The binder, a nanobody, covered a mostly helical surface where hydrophobic side chains lay among polar and charged ones. Its target was a nematode BPM/SPOP BACK domain-containing protein, possibly a single domain of it. All structures and outcomes here came from computation, and no affinity was measured.

Target sequence: MCEQALCLNLTNENACETLILADLHSAEQLKHQAIDYINVHANEIMESDGWGCLVRDHPPLLAEVFRALATQQTPPIIMSHPPRKRLKHL

Starting nanobody: QVQLQESGGGLVQAGGSLRLSCAASGSISGMYFQTWYRQAPGKQREWVATMSKGGIMLYASSVEGRFTLSRDNAKNTVYLQMNSLKPEDTAVYYCNLKLRRRDYWGQGTQVTVSS

Predicted complex (target, then binder):
């Protein structure tokens, strides 16, 4: 059985580490899926160990999660592209 | 500090198999990601596969279905099982461990696949 298929089944427990893994290796579809999952389930995920790792060790990626949430409340489309250096200044 | 030691490289015929090991010593606490990279002569270093502490695994498309990560937590060792090897898999394979915001690297192990 392909272990990658198991990693594509997002849960509250694995979403943050999946996001970090996807970003490390430019897996853009998985990255956007993980971001969307985190924003839908934020209340539970903010209590997870993976969230702690995201905050401490991957601040630019946390900024991308926040930007995706903010874009859901403003005109979209342009924000569907991968973030660039400018997002690290958040 | 963490020290990494790769082993298991060698010469193998196309279609053959090898298992690489990456043994870690030192203290590992917190979230980590263990990655295999490879570098062929004259080429840029290429990502091969990564395993997270939670057991999430991601593979480069060039090796998916042929290479498999596994680990033995009692030995602090991660394995890369390489099946159906091709001449283009010939490279020095490097173990990387990303712990917190630091990268630790092994010295590399040579894999040579003859046609």
């Amino acid at each position: 059985m392909c272990e990658q298929a198991l990693c594509l089944n997002l849960t509250n427990e694995n979403a943050c580490e999946t996001l970090i893994l996807a970003d490390l290796h430019s897996a853009e579809q998985l990255k956007h899926q993980a971001i969307d999952y985190i924003n839908v389930h934020a209340n539970e995920i903010m209590e997870s160990d993976g969230w702690g790792c995201l905050v401490r060790d991957h601040p630019p990626l946390l900024a991308e999660v926040f930007r995706a949430l903010a874009t859901q409340q403003t005109p979209p489309i342009i924000m569907s592209h991968p973030p660039r250096k400018r997002l690290k200044h958040l | 500090q963490v020290q990494l030691q790769e082993s298991g490289g060698g010469l193998v015929q196309a279609g053959g198999s090898l298992r690489l090991s990456c043994a870690a010593s030192g203290s590992i606490s917190g979230m980590y990601f263990q990655t295999w990279y490879r570098q062929a002569p004259g080429k840029q270093r290429e990502w091969v596969a990564t395993m997270s502490k939670g057991g999430i695994m991601l593979y480069a498309s060039s090796v998916e279905g042929r290479f498999t990560l596994s680990r033995d937590n009692a030995k602090n060792t991660v394995y890369l099982q390489m099946n159906s090897l091709k001449p283009e898999d010939t490279a020095v394979y490097y173990c990387n461990l990303k712990l917190r915001r630091r990268d630790y690297w092994g010295q590399g192990t040579q894999v040579t696949v003859s046609s």

Numbering runs sequentially along each chain and follows no antibody scheme. At the start, the binder's CDR1, CDR2 and framework residue W47 covered target N14, E17, I20, L21, H25 and C53, while CDR3 lay near target R56 and D57. Every mutation was made in the binder, and each step was compared with the baseline, the best design up to that point.

## Step 1: R101H

R101H left predicted binding essentially unchanged. In CDR3, histidine rested against target D57 as arginine had, so this contact apparently did not need a long, charged side chain. The starting design remained the baseline.

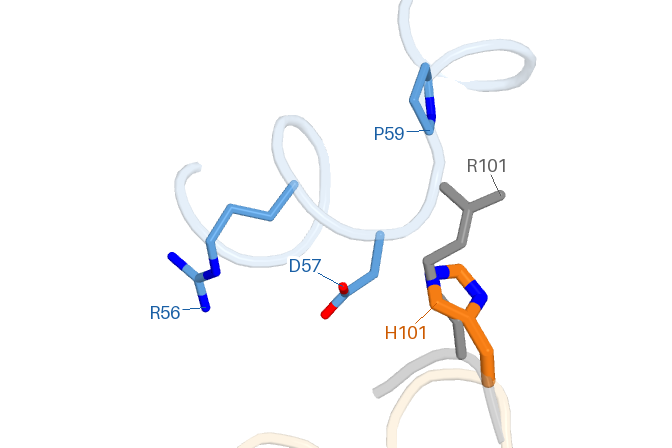
R101H near target R56, D57 and P59, with the old side chain in gray, the new one in orange and target residues in blue. Each close-up shows one of several predicted models, with close polar atoms joined by dashes; a bond that most other predictions lack is treated as absent in the text.

## Step 2: L58Y

L58Y caused a large predicted loss and was discarded. The CDR2 leucine had packed against target L21 and H25, whereas the tyrosine variant could not be placed reliably on the target. A bulkier ring with a polar tip may have fitted this spot poorly.

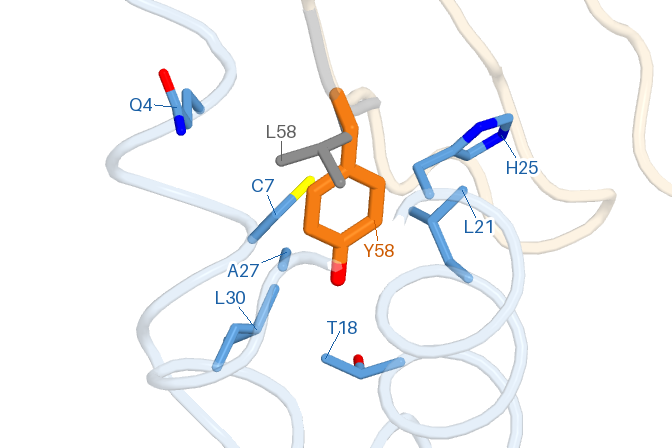
L58Y laid onto the earlier design's pose, with target T18, L21 and H25.

## Step 3: F33A

F33A had no clear predicted effect and was not kept. The CDR1 phenylalanine had lain against target E17, I20 and L21, while alanine only grazed target L24. Binder M31 and R101 lost their packing too, but binder Y32 reached target I20 and H58, and binder S52 met target L21. These new contacts may have compensated for the missing ring.

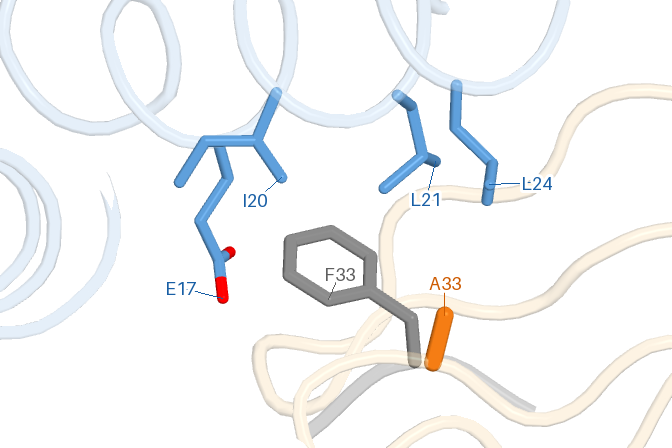
F33A with target E17, I20, L21 and L24.

## Step 4: M57Y

M57Y made the nanobody less likely to bind, by the model, and was dropped. The CDR2 methionine had only brushed target L21, yet with tyrosine the binding arrangement became uncertain. So slight an original contact did not explain the loss.

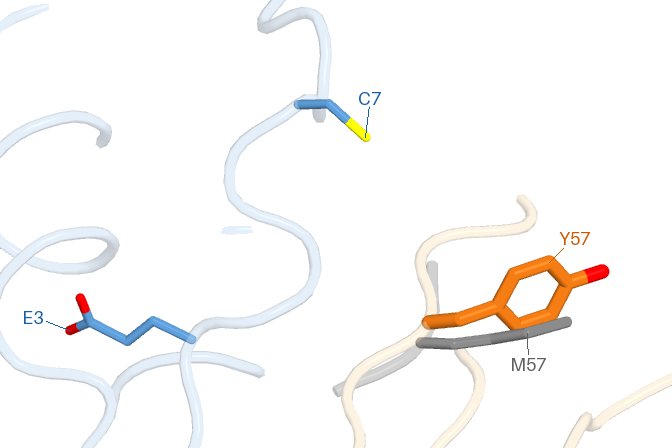
M57Y with target E3 and C7.

## Step 5: F33Y/M57Y/R100Q

The predicted effect of F33Y/M57Y/R100Q was strongly negative. The mutations added a hydroxyl to the ring beside target I20 and L21, repeated M57Y, and removed a CDR3 positive charge near target R56. No dependable complex emerged, and the baseline stood. M57Y had already been unfavorable alone, but the shares of the other two were unknown.

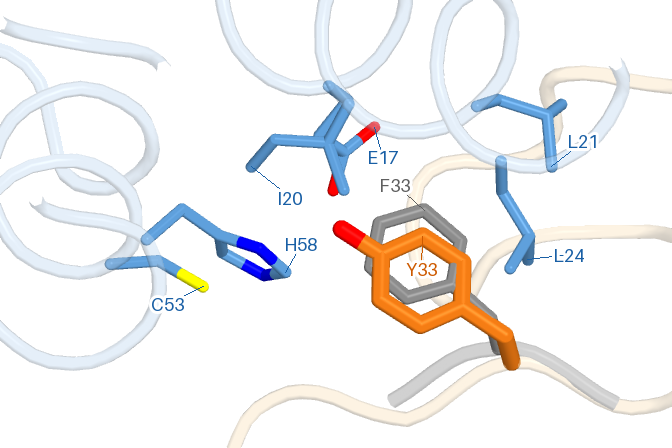
F33Y with target E17, I20, L21 and L24.

## Step 6: G54E/L58I/R100D

G54E/L58I/R100D reduced predicted binding and was set aside. In the baseline, the backbone of binder G54 hydrogen-bonded to target E17, binder L58 lay on target L21 and H25, and binder R100 sat near target R56. The variant's placement was unresolved. Glutamate could have been repelled by target E17, although no mutation could be singled out.

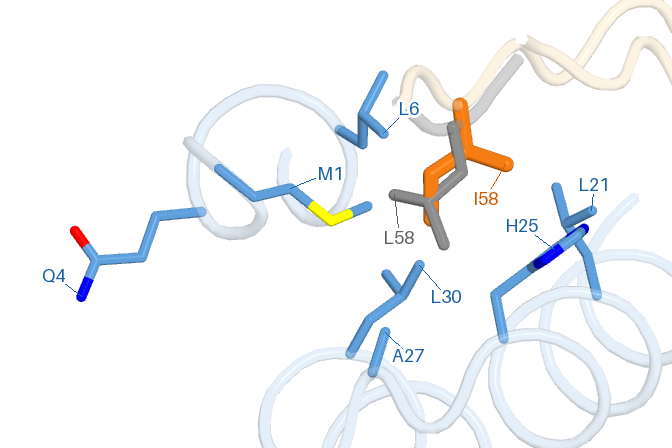
L58I with target L21, H25 and A27.

## Step 7: F33D/S52I/I56L

With F33D/S52I/I56L, predicted binding fell sharply, and the model found no convincing fit. Aspartate replaced the ring beside target E17, I20 and L21, isoleucine removed the serine hydroxyl that bonded to target E17, and leucine reshaped the side chain against target N14 and L21. Any of these could have contributed, and none was retained.

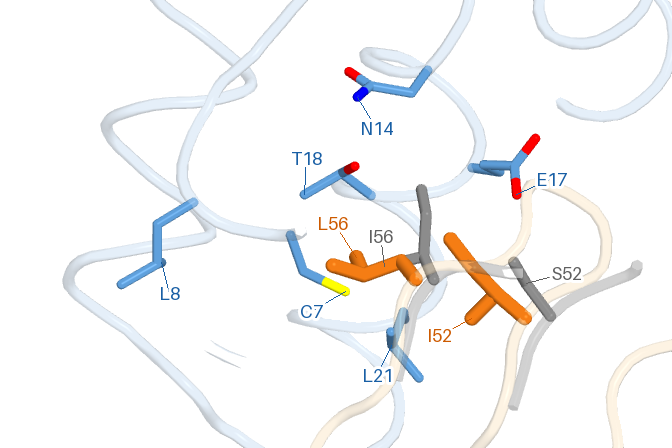
I56L and S52I laid onto the earlier design's pose, with target N14, E17, T18 and L21.

## Step 8: F33M

F33M produced a large predicted loss and was rejected. Phenylalanine's packing against target E17, I20 and L21 gave way to an uncertain docking, even though methionine is also hydrophobic. Because alanine had been tolerated here, loss of the ring alone could not account for this result.

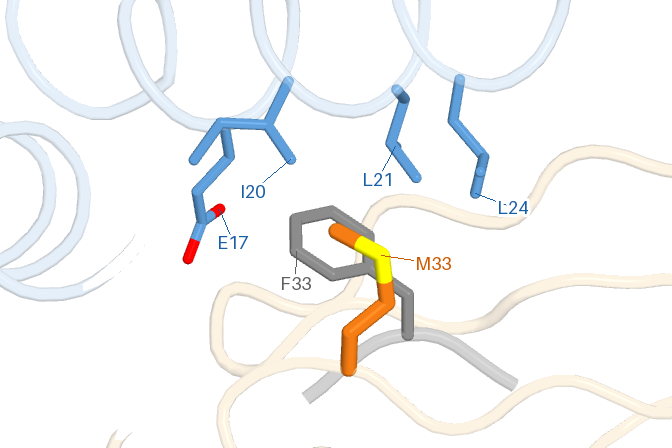
F33M with target E17, I20, L21 and L24.

## Step 9: R100G

R100G improved predicted binding and became the baseline. Arginine had held a positive charge close to target R56, whereas glycine only lightly touched target D57. Binder S52 also gained packing against target E17. Relief of charge repulsion was a plausible cause, perhaps helped by a more flexible loop. Glutamine and aspartate had removed that charge too, but only alongside other mutations that could have masked a benefit.

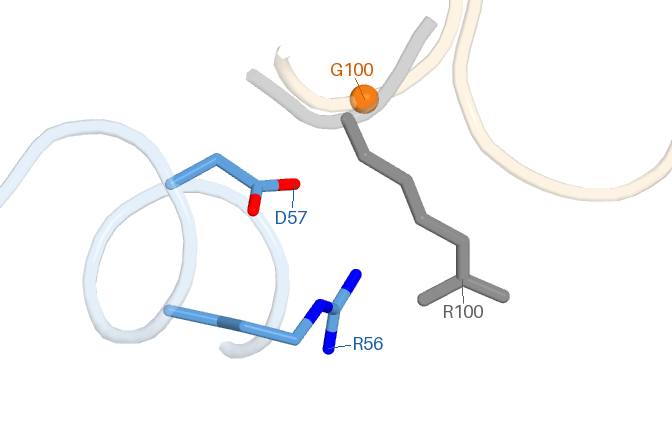
R100G with target R56 and D57.

## Step 10: S52T/G54D/L58Y

By the model, S52T/G54D/L58Y was much less likely to bind, so the baseline stayed. The mutations altered both CDR2 residues that hydrogen-bonded to target E17, along with the leucine on target L21, and left no trustworthy arrangement. L58Y had caused a large predicted loss by itself, so little could be concluded about the other two.

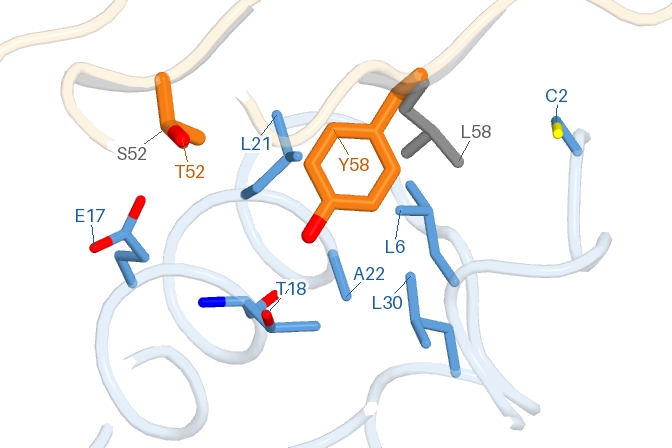
L58Y and S52T laid onto the earlier design's pose, with target E17, T18 and L21.

## Step 11: M31R

M31R greatly reduced predicted binding and was abandoned. The CDR1 methionine had packed against target E17 and C53, but the arginine variant lacked a well-defined position on the target. Despite the nearby acid, this site seemed to suit methionine's uncharged, flexible chain better.

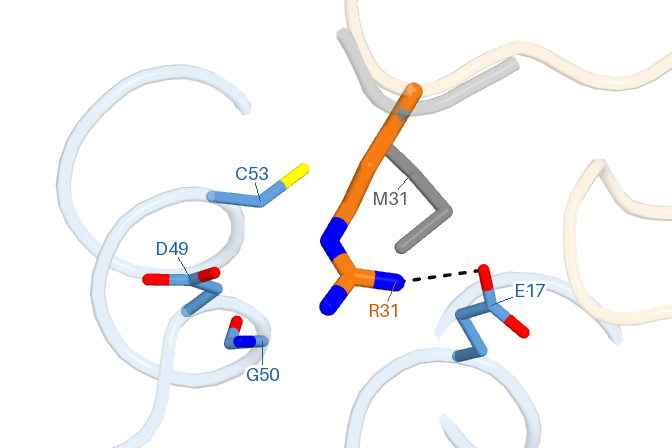
M31R with target E17, D49, G50 and C53.

## Step 12: R101Y

R101Y had a negative predicted effect and was not adopted. In the current baseline, binder R101 packed against target D57, formed a salt bridge with it and hydrogen-bonded to the backbone of target R56. Tyrosine preserved everything except the salt bridge, which probably explained the loss. The starting design had lacked that bridge, which may be why histidine was tolerated there.

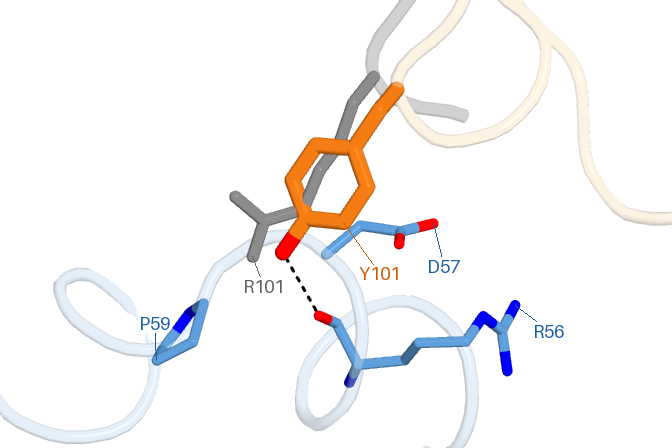
R101Y with target R56, D57 and P59.

## Step 13: G54L

G54L gave a predicted gain and joined R100G in the baseline. Leucine kept the backbone hydrogen bond to target E17 and added packing against target N14 and E17, probably by covering surface that glycine left open. Elsewhere, binder M31 reached target I20, binder W47 met target C2, and binder I56 traded its contact with target E17 for one with target L8.

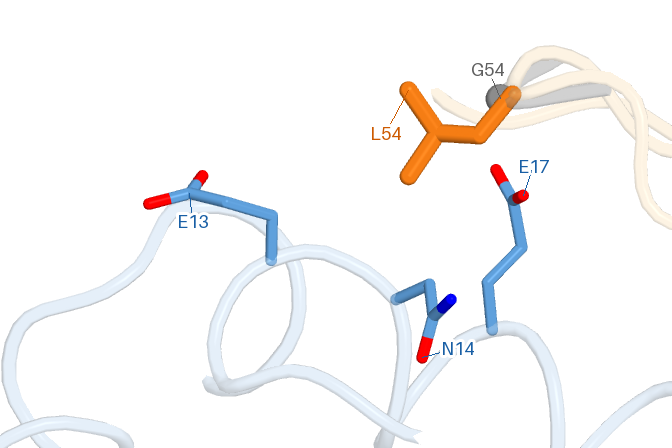
G54L with target E13, N14 and E17.

## Step 14: M31I

Predicted binding declined with M31I, and methionine was retained. Isoleucine still touched target E17 and C53 but met target D49 in place of I20. Packing also disappeared between binder W47 and target C2, and between binder S52 and target E17. The shorter, branched side chain may have been less able to follow the hydrophobic surface.

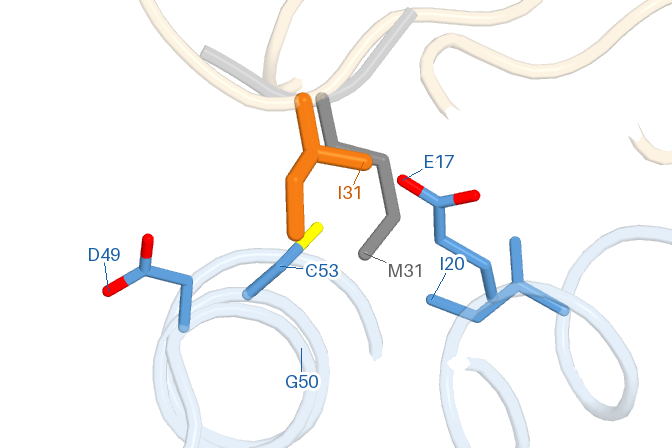
M31I with target E17, I20, D49 and C53.

## Step 15: D103N

D103N brought a predicted loss and left the baseline in place. Neither aspartate nor asparagine at this CDR3 position touched the target consistently. Binder W47 lost target C2 and binder I56 lost target L8, which suggested an indirect effect, though the contacts did not reveal its cause.

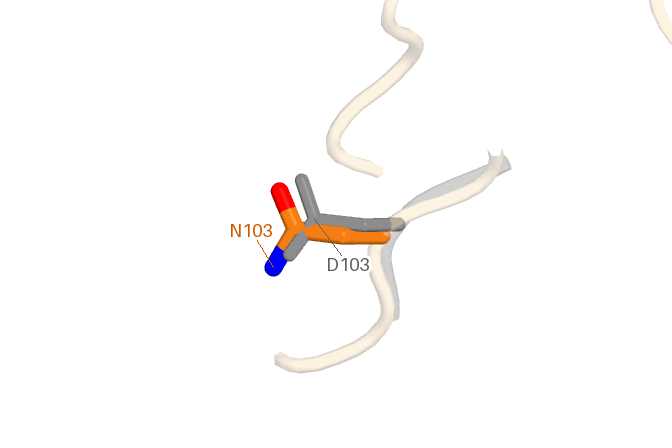
D103N, with no target residue close enough to be drawn.

## Step 16: F33M/T35M/L54R

F33M/T35M/L54R made binding far less likely in the model and was discarded. It repeated F33M, enlarged a CDR1 residue that had only skimmed target H25, and replaced the leucine on target N14 and E17 with arginine. The resulting complex was too uncertain to interpret. F33M alone had given a similarly large predicted loss, so the effects of the others stayed unknown.

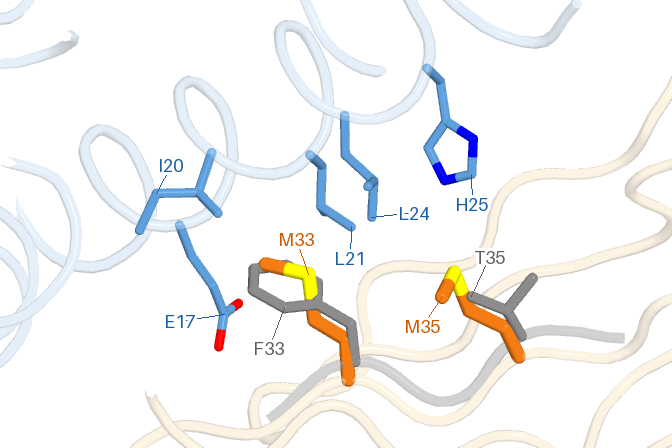
F33M and T35M with target I20, L21, L24 and H25.

## Step 17: M57I/K98L/D103N

M57I/K98L/D103N improved predicted binding and became the baseline. Binder M57 had no stable contact by this stage, while isoleucine lightly touched target M1, L6 and L21. In CDR3, leucine packed against target L24 as lysine had, offering an uncharged partner for a hydrophobic residue. Binder N103 again made no lasting contact.

Binder I56 gained target L6, and framework E64 packed against target C2 and hydrogen-bonded to its backbone. The contacts gained by binder M31, W47 and I56 in step 13 were lost. Since D103N alone had been unfavorable, the benefit probably involved M57I, K98L or both, but neither was tested separately.

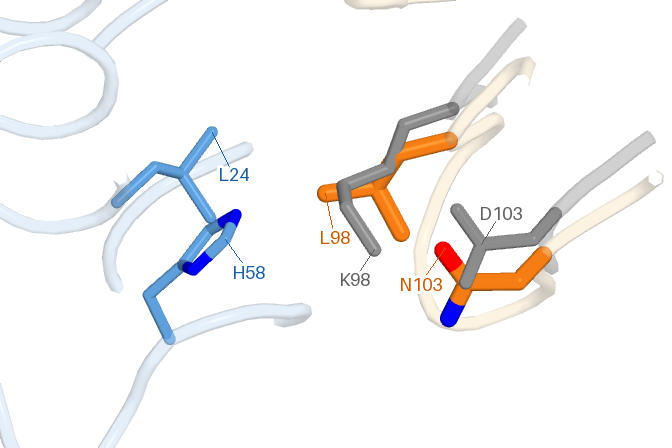
K98L and D103N with target L24 and H58.

## What the predictions favor

The best design carried G54L/M57I/K98L/R100G/D103N. Its modelled interface was confident, and its predicted binding was greatly improved over the start.

Final nanobody: QVQLQESGGGLVQAGGSLRLSCAASGSISGMYFQTWYRQAPGKQREWVATMSKLGIILYASSVEGRFTLSRDNAKNTVYLQMNSLKPEDTAVYYCNLLLGRRNYWGQGTQVTVSS

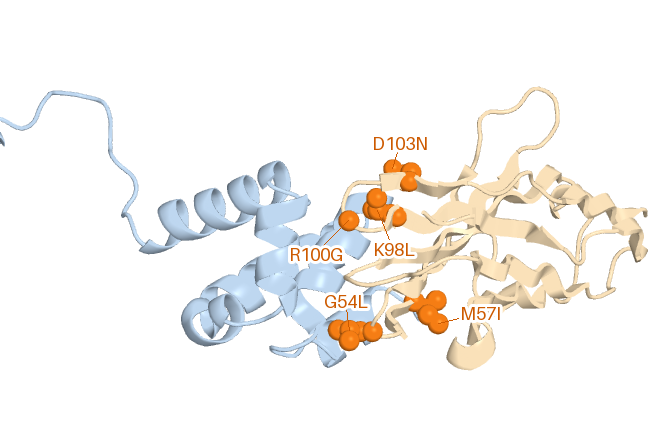
The final complex, with the target in pale blue, the binder in pale orange and side chains that differ from the start as orange spheres.

The predictions favored hydrophobic cover of target I20, L21 and L24, supplied by binder F33, I56, L58 and L98, with flexible binder M31 against target E17 and C53. Polar partners surrounded this patch: the binder's S52 side chain and position 54 backbone hydrogen-bonded to target E17, and binder W47 and T50 to target H25. These side chains were not individually shown to be essential, and alanine was tolerated at binder position 33.

The clearest single predicted gains came from leucine at binder position 54, against target N14 and E17, and from glycine replacing the positive charge at binder position 100, near target R56. With that glycine present, arginine was preferred to tyrosine at binder position 101, beside target D57.

In the binder, the predictions argued against tyrosine at 57 or 58, methionine at 33, arginine or isoleucine at 31, and D103N on its own. Charged residues at binder position 54 appeared only in unfavorable combinations, so the case against them was weaker.